# Tuning a minibinder against EngB, mutation by mutation

The target is EngB, a GTP-binding protein from Pseudomonadota.

Target sequence: MQVDYRLQDIEHTIKDRGLLYPIDVLVVGATGTGKSSTINALMNSNVAKVGEGVEPETQMISSHSLHKYLRFHDSAGLGDGLEADKRHSKAIIEKLCQPCTVNEQQYGFIDLVLVILDGGSRDLGTAMQLLEHVVMKNISADRVVVAINQADVAMKGRHWQHQLKQPDLQLAQFLDQKAHSVQQRLRDSAGKTVALPICYSAYHGYHLELLMDALVNQFPHQRRALPRK

The binder is a helical miniprotein of 78 residues.

Starting design: SEERRPLRRFFQTVQRILVRRGLEEILRLFRRFRRSGSSRYLRRVLRLLRRRGGRNRYYIHRIEQLLRLLIVALERRR

Predicted complex (target, then binder):
């Protein structure tokens, strides 16, 4: 994806709505969902550490500016095990509660959350629990975008058109069903509705522009109120 | 009233977006496709969508992706 994709539209939206910039997007996902690969693909560079299956280095959140209007915050992969999950969840909550001060006024620092689910996994449990119990408890649903990575392997690699780098109709229908299932599950468990998840592939560059369009479409209409405890 | 069941969700998605975004000319063409089954109306919908942008870009992009899949599927058929 080109770094300047929709730059003028992003600038106009921010200025028209009086938003703080850059728009700060917290990227959340379990290990193996391709969170860092997604950030690299959106930024068209290797700025985020790519370590599929690697132990998380830290629970530190790193920041990567796309341009002056959009910044991504990478919550390092959770790793395996309950204790790593607790540290990662705590770091996400702290980031979602972080204030910023502009002209003696305080606002919430994070504007949007991008939650990345693994389309190749049969079980969305860990990632869905993070979405349901951590993200949705700490930011309004209208500031949450859910996306499903690894669309190419969602049917074990079948029905992906390798030369065209896109699904055939059968895979597209399977992905649509999976996206609706995630949306319905969140409605059932948390009483919240998010936009239909975008299914994409960071590896193949499939639907990266659509993912960016989903983020821009979810830009808030007002600055984030200071989070309460 | 013959919609293909495997494609029903995609048709419902396209129609819902067109209604919610007030894209009336395009909605009329999409309804003509649904009645006739002819992919030529989907191609006309695609051409009209390319002329629209701005704040509707996300929704237009979603429809374009669905329509390209549908056109290929319908034209590869017997």
């Amino acid at each position: 994806m080109q770094v300047d994709y929709r730059l003028q539209d992003i600038e106009h939206t921010i200025k028209d709505r009086g938003l703080l910039y850059p728009i700060d997007v917290l990227v959340v996902g379990a290990t193996g969902t391709g969170k860092s690969s997604t950030i690299n693909a959106l930024m068209n560079s290797n700025v985020a550490k790519v370590g599929e299956g690697v132990e998380p280095e830290t629970q530190m959140i790193s920041s990567h500016s796309l341009h002056k209007y959009l910044r991504f915050h990478d919550s390092a992969g959770l790793g395996d095990g309950l204790e790593a999950d607790k540290r990662h969840s705590k770091a996400i909550i702290e980031k979602l509660c972080q204030p910023c001060t502009v002209n003696e006024q305080q606002y919430g620092f994070i504007d949007l959350v991008l939650v990345i689910l693994d389309g190749g996994s049969r079980d969305l449990g860990t990632a869905m629990q993070l979405l349901e119990h951590v993200v949705m408890k700490n930011i309004s649903a209208d500031r949450v975008v859910v996306a499903i990575n690894q669309a190419d392997v969602a049917m074990k690699g079948r029905h992906w058109q390798h030369q065209l780098k896109q699904p055939d109709l059968q895979l597209a229908q399977f992905l649509d069903q999976k996206a609706h299932s995630v949306q319905q599950r969140l409605r059932d468990s948390a009483g919240k509705t998010v936009a239909l998840p975008i299914c994409y592939s960071a590896y193949h560059g499939y639907h990266l522009e659509l993912l960016m369009d989903a983020l821009v479409n979810q830009f808030p209409h007002q600055r984030r109120a200071l989070p309460r405890k | 009233s013959e919609e293909r069941r495997p494609l029903r969700r995609f048709f419902q998605t396209v129609q819902r977006i067109l209604v919610r975004r007030g894209l009336e000319e395009i909605l009329r063409l999409f309804r003509r496709f649904r009645r006739s089954g002819s992919s030529r109306y989907l191609r006309r919908v695609l051409r009209l969508l390319r002329r629209r942008g701005g704040r509707n870009r996300y929704y237009i992009h979603r429809i374009e992706q669905l329509l390209r899949l549908l056109i290929v599927a319908l034209e590869r058929r017997r």

The site on EngB spans a helical stretch around L169 to Q177, another around E209 to N217, nearby loops, and residues near the N terminus. The binder faces it with helices 1 and 4. All structures and changes in binding here come from computation, not experiment. Mutations always refer to the binder, and each trial is built on, and compared with, the running best.

## Trial 1: R62A

R62A is strongly disfavored by the calculation. In the starting design, this helix 4 arginine only grazes target L196 and L210, yet with alanine there the binder has no reliable placement. Such light contact does not explain so large a loss. The arginine's charge or length may matter in a way the contacts miss.

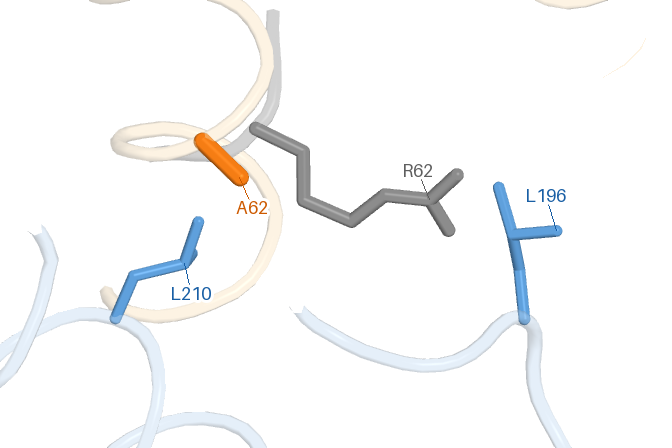
R62A near target L196 and L210, with the old side chain in gray, the new one in orange and target residues in blue. Throughout, dashed lines are the polar contacts of just the one model drawn; the text follows the consensus of the predictions, so the two can differ.

## Trial 2: F10M, Y59I, R62Y

Together, F10M, Y59I and R62Y are far inferior by the score. Binder F10, on helix 1, normally rests against target L169, A172, Q173 and D176, while Y59, on helix 4, hydrogen-bonds to target N217. Methionine lacks the flat ring, isoleucine cannot make that side-chain bond, and R62 is lost again. No dependable complex emerges, and any of these mutations could be responsible.

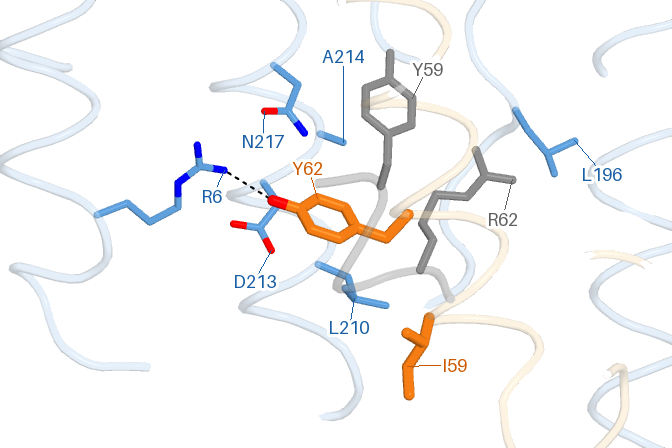
R62Y and Y59I with target R6, L196, L210, D213, A214 and N217.

## Trial 3: G54W

With G54W, the design is expected to be a much weaker binder. This glycine lies in the loop before helix 4 and just brushes target R6. The variant finds no convincing pose, perhaps because the loop cannot accommodate a bulky indole, though the contacts offer little evidence.

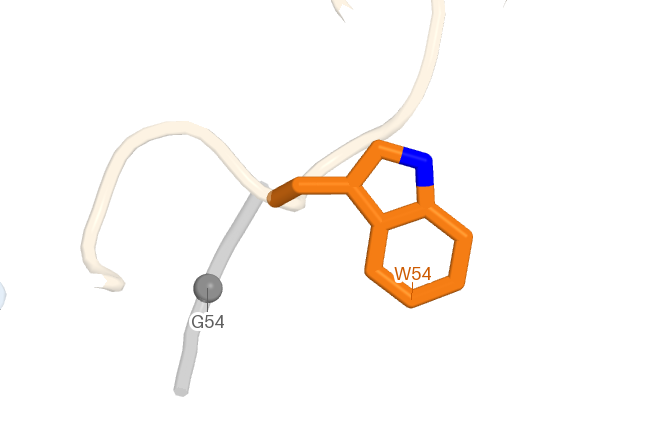
G54W, with no target residue close enough to be drawn.

## Trial 4: Y58P, Y59G

The calculation heavily disfavors Y58P with Y59G. Binder Y58, on helix 4, lies across target I198, L210, D213, A214 and N217, and its neighbor Y59 also engages N217. Both rings are replaced by residues that tend to destabilize helices. Lost packing, a disturbed helix or both could explain why the binder no longer docks with any certainty.

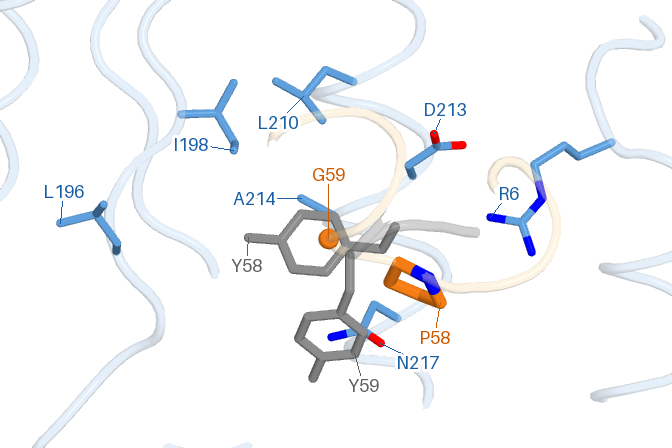
Y58P and Y59G with target residues including I198, L210, D213, A214 and N217.

## Trial 5: Y58R

Y58R alone is far inferior by the score, and its placement is unreliable. Arginine might seem a good partner for target D213, but the tyrosine also covers the nonpolar side chains of target I198, L210 and A214. A flexible, charged residue is probably a poor substitute on that patch.

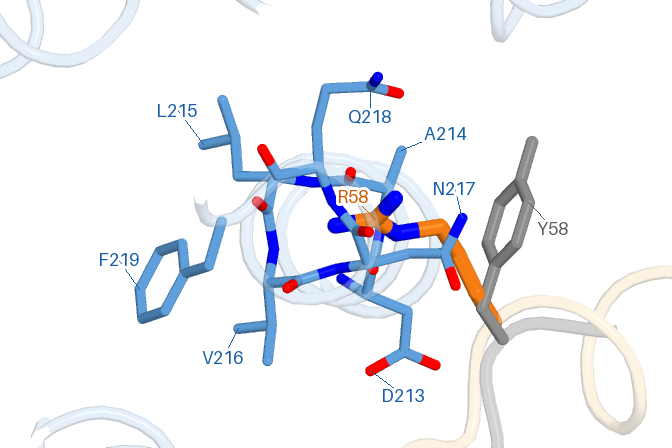
Y58R with the target segment from D213 to F219.

## Trial 6: R9Y

R9Y is strongly favored by the calculation and becomes the running best. The helix 1 arginine forms a salt bridge with target D176 and leans on H180. Tyrosine hydrogen-bonds to D176 instead, while packing along target Q173, D176 and Q177. Elsewhere, binder P6 picks up target L169 and binder R76 bonds to target Q161, although binder R57 moves near the like-charged target R6.

The likely advantage is a ring that covers the helix surface while keeping a polar link to the aspartate. A salt bridge exposed to water is not automatically the best option.

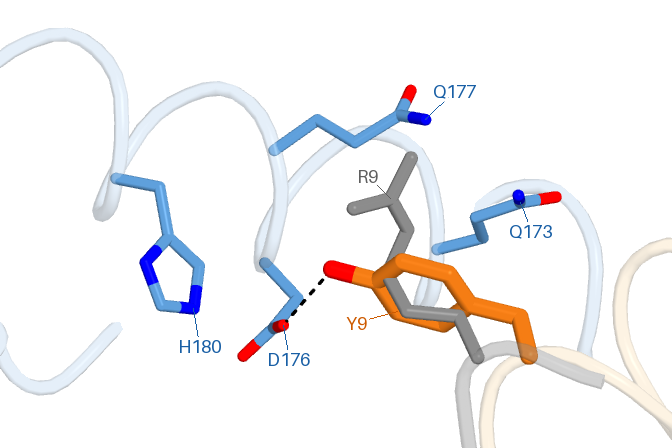
R9Y with target Q173, D176, Q177 and H180.

## Trial 7: E3Q, P6L, G54P

The combination of E3Q, P6L and G54P is expected to be a stronger binder, so all three carry forward. On helix 1, E3Q removes a negative charge near target D168, and the glutamine lightly touches target L169. Binder L6 meets the same target residues as the proline, L169, Q170 and Q173, with a side chain better suited to a helix. In the loop, P54 adds packing against target D9 and may stiffen the backbone.

Binder Q65 also gains a hydrogen bond to target H207, while a few contacts disappear, including binder Y9 against target Q177 and binder F10 against target D176. No single mutation can be given the credit.

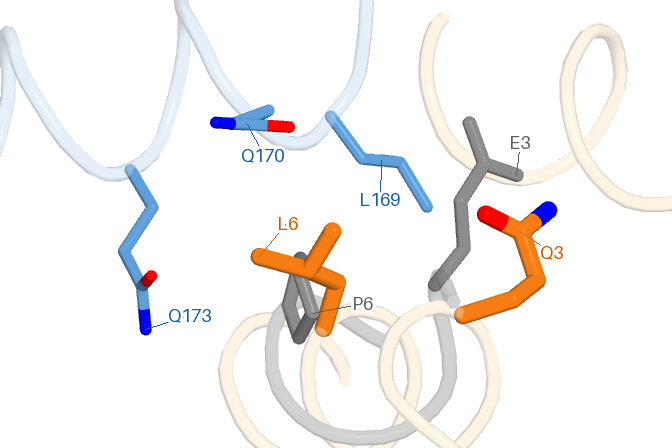
P6L and E3Q with target L169, Q170 and Q173.

## Trial 8: Y58W, L69A

Y58W with L69A is far inferior by the score. The pose shifts, leaving the tryptophan against target T193 and A195, away from the tyrosine's patch. Farther along helix 4, alanine hardly reaches target L169 and A172, where leucine packs. Binder R57 loses its salt bridge to target D213, and binder R50 forms one instead. The larger ring may not fit, or the shortened residue 69 may let the helix slide.

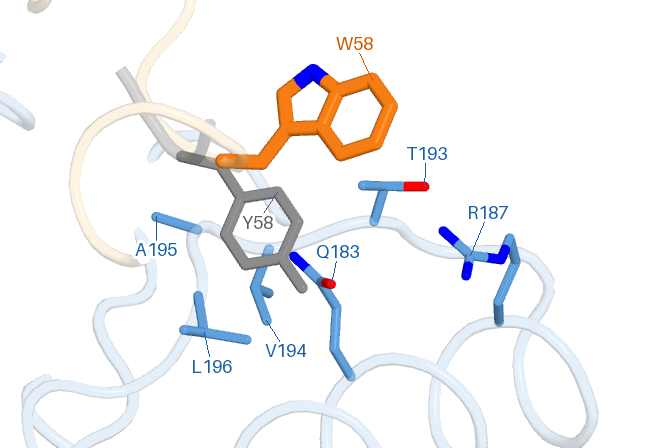
Y58W with target Q183, R187 and T193 to L196.

## Trial 9: Y9F, R62M, Q65D

The design carrying Y9F, R62M and Q65D is expected to be a much weaker binder. Phenylalanine lacks the hydroxyl available for bonding to target D176. Methionine replaces an arginine that now packs against target L210. Aspartate shortens the helix 4 residue bonded to target H207 and adds negative charge near an acidic surface. No trustworthy pose remains, and the causes cannot be separated.

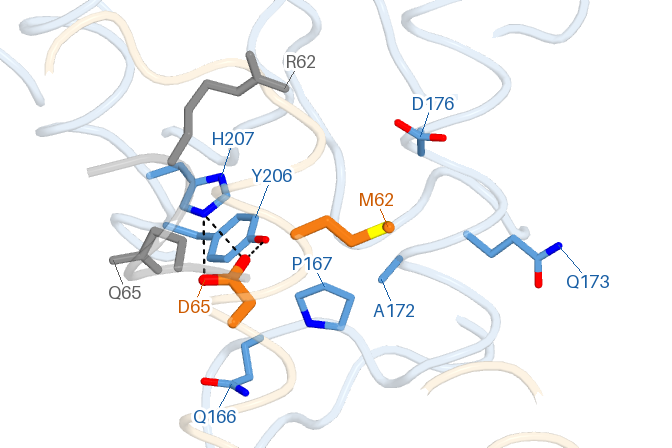
Q65D and R62M with target residues including A172, D176, Y206 and H207.

## Trial 10: F10T, Y58H

F10T plus Y58H is sharply disfavored by the calculation, with no well-defined complex. Threonine offers much less surface than phenylalanine to target L169, A172 and Q173. Histidine is smaller and more polar than the tyrosine over target I198 and L210. Aromatic packing is probably eroded on both binder helices at once.

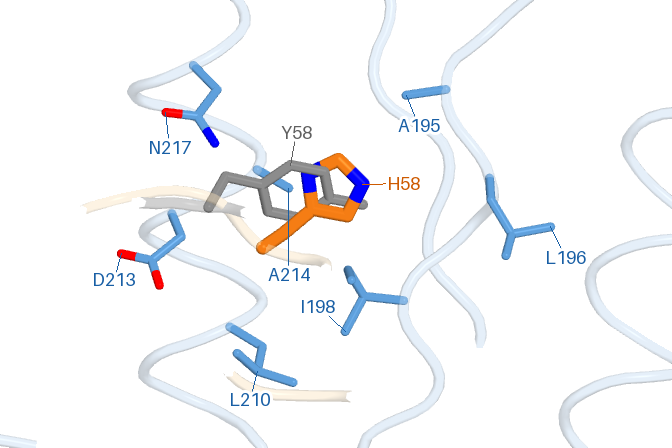
Y58H with target residues including I198, L210, D213, A214 and N217.

## Trial 11: R57L, H61N, L69V

By the score, R57L, H61N and L69V together are far inferior. All lie on helix 4. Leucine still meets target R6 but cannot keep the salt bridge to D213. Asparagine preserves the histidine's hydrogen bond to target D213 but loses its packing on E209 and L210. Valine only skims target L169, A172 and the adjoining loop. Binder Q65 also loses its bond to target H207, suggesting a general loosening along the helix.

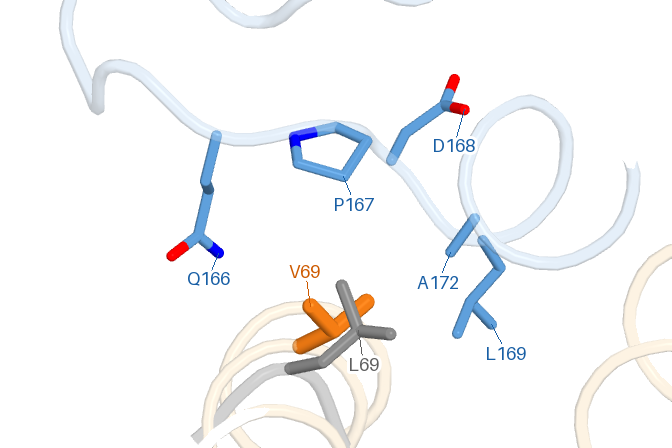
L69V with target Q166, P167, D168, L169 and A172.

## Trial 12: Q3E, Y9H, R76L

Q3E, Y9H and R76L give what is expected to be a much weaker binder. Histidine keeps the packing against target Q173 but loses both packing and hydrogen bonding to D176. Binder residues 3 and 76 make only glancing contacts before and after, although Q3E restores a negative charge. Y9H shows the clearest local loss, but it is not tested alone.

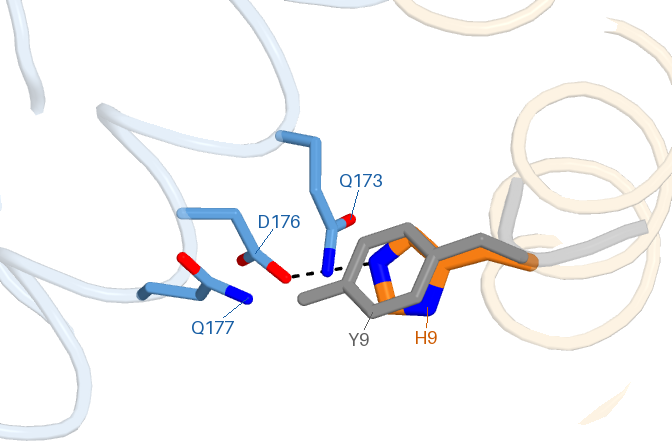
Y9H with target Q173, D176 and Q177.

## Trial 13: H61R, Q65S

H61R with Q65S is superior by the score, and the pair joins the running best. Histidine 61 packs against target E209 and L210 and hydrogen-bonds to D213. Arginine keeps that packing, forms salt bridges with both E209 and D213, and bonds to target Y5. Its reach and positive charge suit these acids, which sit about a helical turn apart. Serine 65 maintains the packing and hydrogen bond with target H207.

Meanwhile, binder R57 gives up its salt bridge to target D213, binder P54 gains a backbone hydrogen bond to target R6, and binder L69 moves from target L169 toward P167. The arginine is the more obvious explanation for the gain, but serine may contribute.

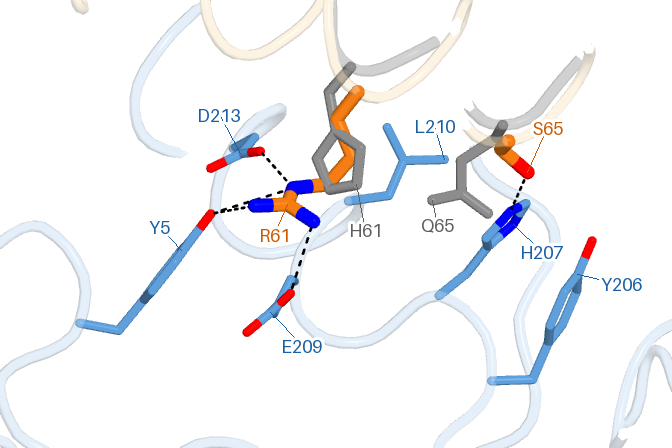
H61R and Q65S with target Y5, Y206, H207, E209, L210 and D213.

## Trial 14: F30V

F30V is about level by the score, so the running best keeps its phenylalanine. The position is on helix 2, and neither side chain makes lasting contact with EngB, which fits the neutral result.

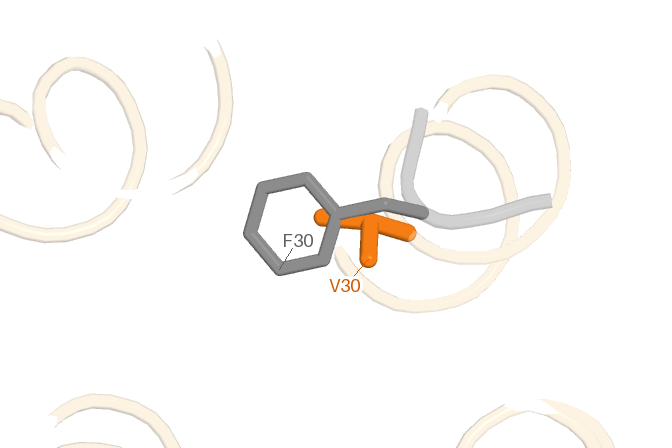
F30V, with no target residue within drawing range.

## Trial 15: L70I, V72A

The calculation neither favors nor disfavors L70I with V72A, and they are not kept. On helix 4, isoleucine 70 gains a faint contact with target L169, while alanine 72 gives up valine's packing on target L164. Binder R68 adds a backbone hydrogen bond with target Q166. Either this edge of the interface is tolerant or small effects cancel.

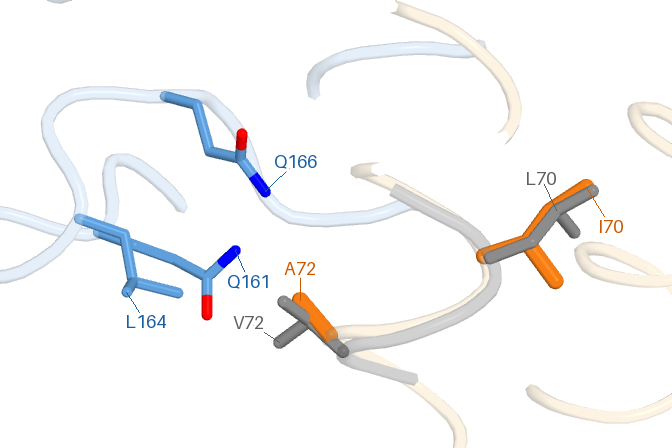
V72A and L70I with target Q161, L164 and Q166.

## Trial 16: R57L, R62H, L69I

R57L, R62H and L69I are together disfavored by the calculation. Leucine 57 still packs against target R6, and isoleucine 69 trades target Q166 for L169 and A172 while keeping P167. Histidine 62, however, scarcely reaches target L210. Binder R61, though unchanged, loses its packing and salt bridge with target E209. Mutations may therefore carry a cost through their neighbors.

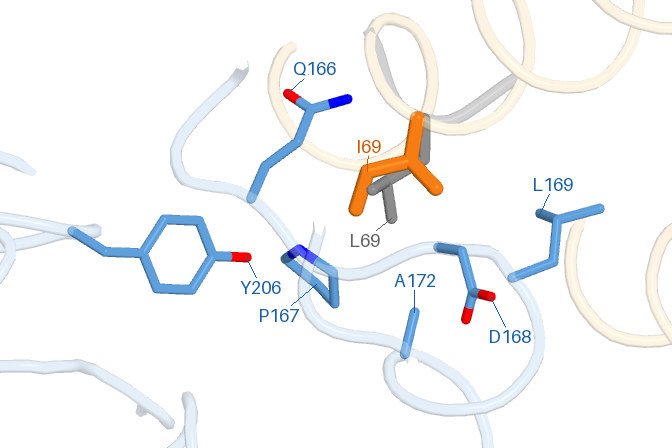
L69I with target Q166 to L169, A172 and Y206.

## Trial 17: R61P

R61P is expected to be a much weaker binder. Proline retains only packing against target D213, losing the salt bridges, the bond to target Y5 and the contact with L210. It probably also distorts helix 4, since binder P54 and R57 both lose contact with the target's N-terminal region. A new salt bridge from binder R62 to target D176 does not compensate.

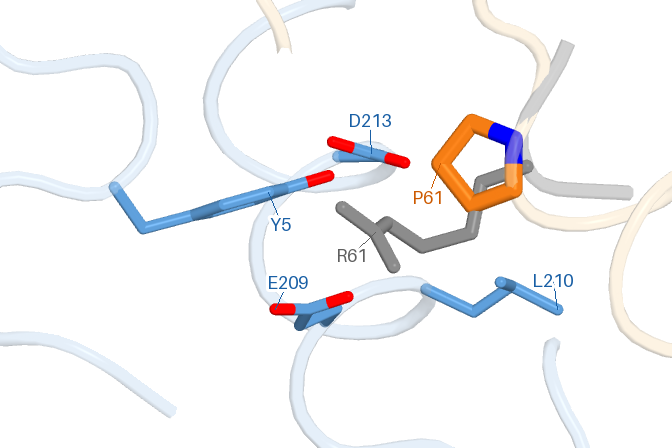
R61P with target Y5, E209, L210 and D213.

## Trial 18: R57G, R61A

R57G with R61A is inferior by the score. Glycine hardly touches target R6, alanine loses the arginine's bonds to target Y5, E209 and D213, and binder R62 slips off target L210. The setback is milder than with R61P, consistent with proline harming the backbone as well as removing the charge, although R57G clouds the comparison.

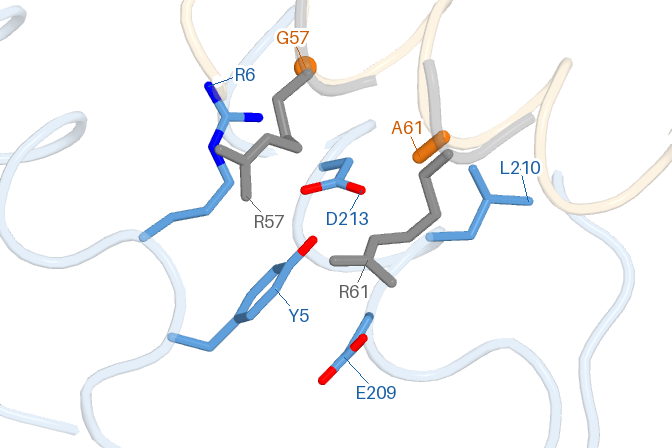
R61A and R57G with target Y5, R6, E209, L210 and D213.

## What this target wants from a binder

The best design overall comes from trial 13 and carries E3Q, P6L, R9Y, G54P, H61R and Q65S. It has a confidently modelled interface and is expected to be a much stronger binder than the start.

Final design: SEQRRLLRYFFQTVQRILVRRGLEEILRLFRRFRRSGSSRYLRRVLRLLRRRGPRNRYYIRRIESLLRLLIVALERRR

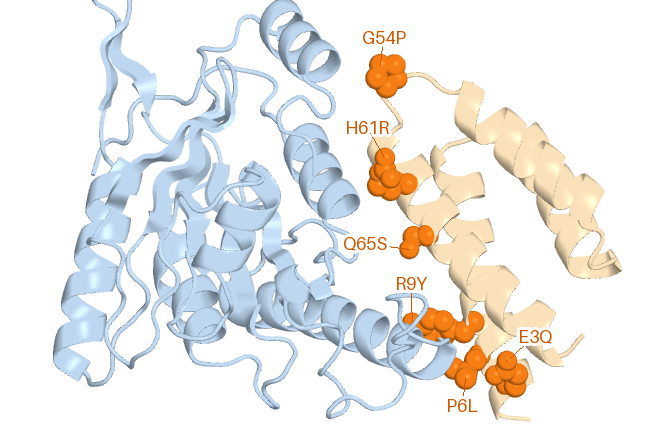
The final complex, with the target in pale blue, the binder in pale orange and side chains that differ from the start as orange spheres.

On binder helix 1, the predictions favor tyrosine at 9, packing along target Q173 and hydrogen-bonding to D176. This is the only gain traced to a single mutation. Beside it, binder L6, L7 and F10 supply nonpolar surface around target L169. A neutral residue at binder position 3 and proline at loop position 54 are favored as part of a group.

On helix 4, the predictions favor tyrosine at 58 over target I198, L210 and A214, and a long, positive side chain at 61 spanning target E209 and D213. Binder position 65 suits a neutral hydrogen-bonding partner for target H207. Binder R62 is worth keeping despite its modest contacts, as are Y59 and L69, though those two were only changed alongside other mutations. Binder positions 30, 70 and 72 appear more forgiving.

The predictions argue against proline in the contact stretch of helix 4, tryptophan at 54, arginine at 58, alanine at 62, and combinations that shrink the side chains carrying the interface.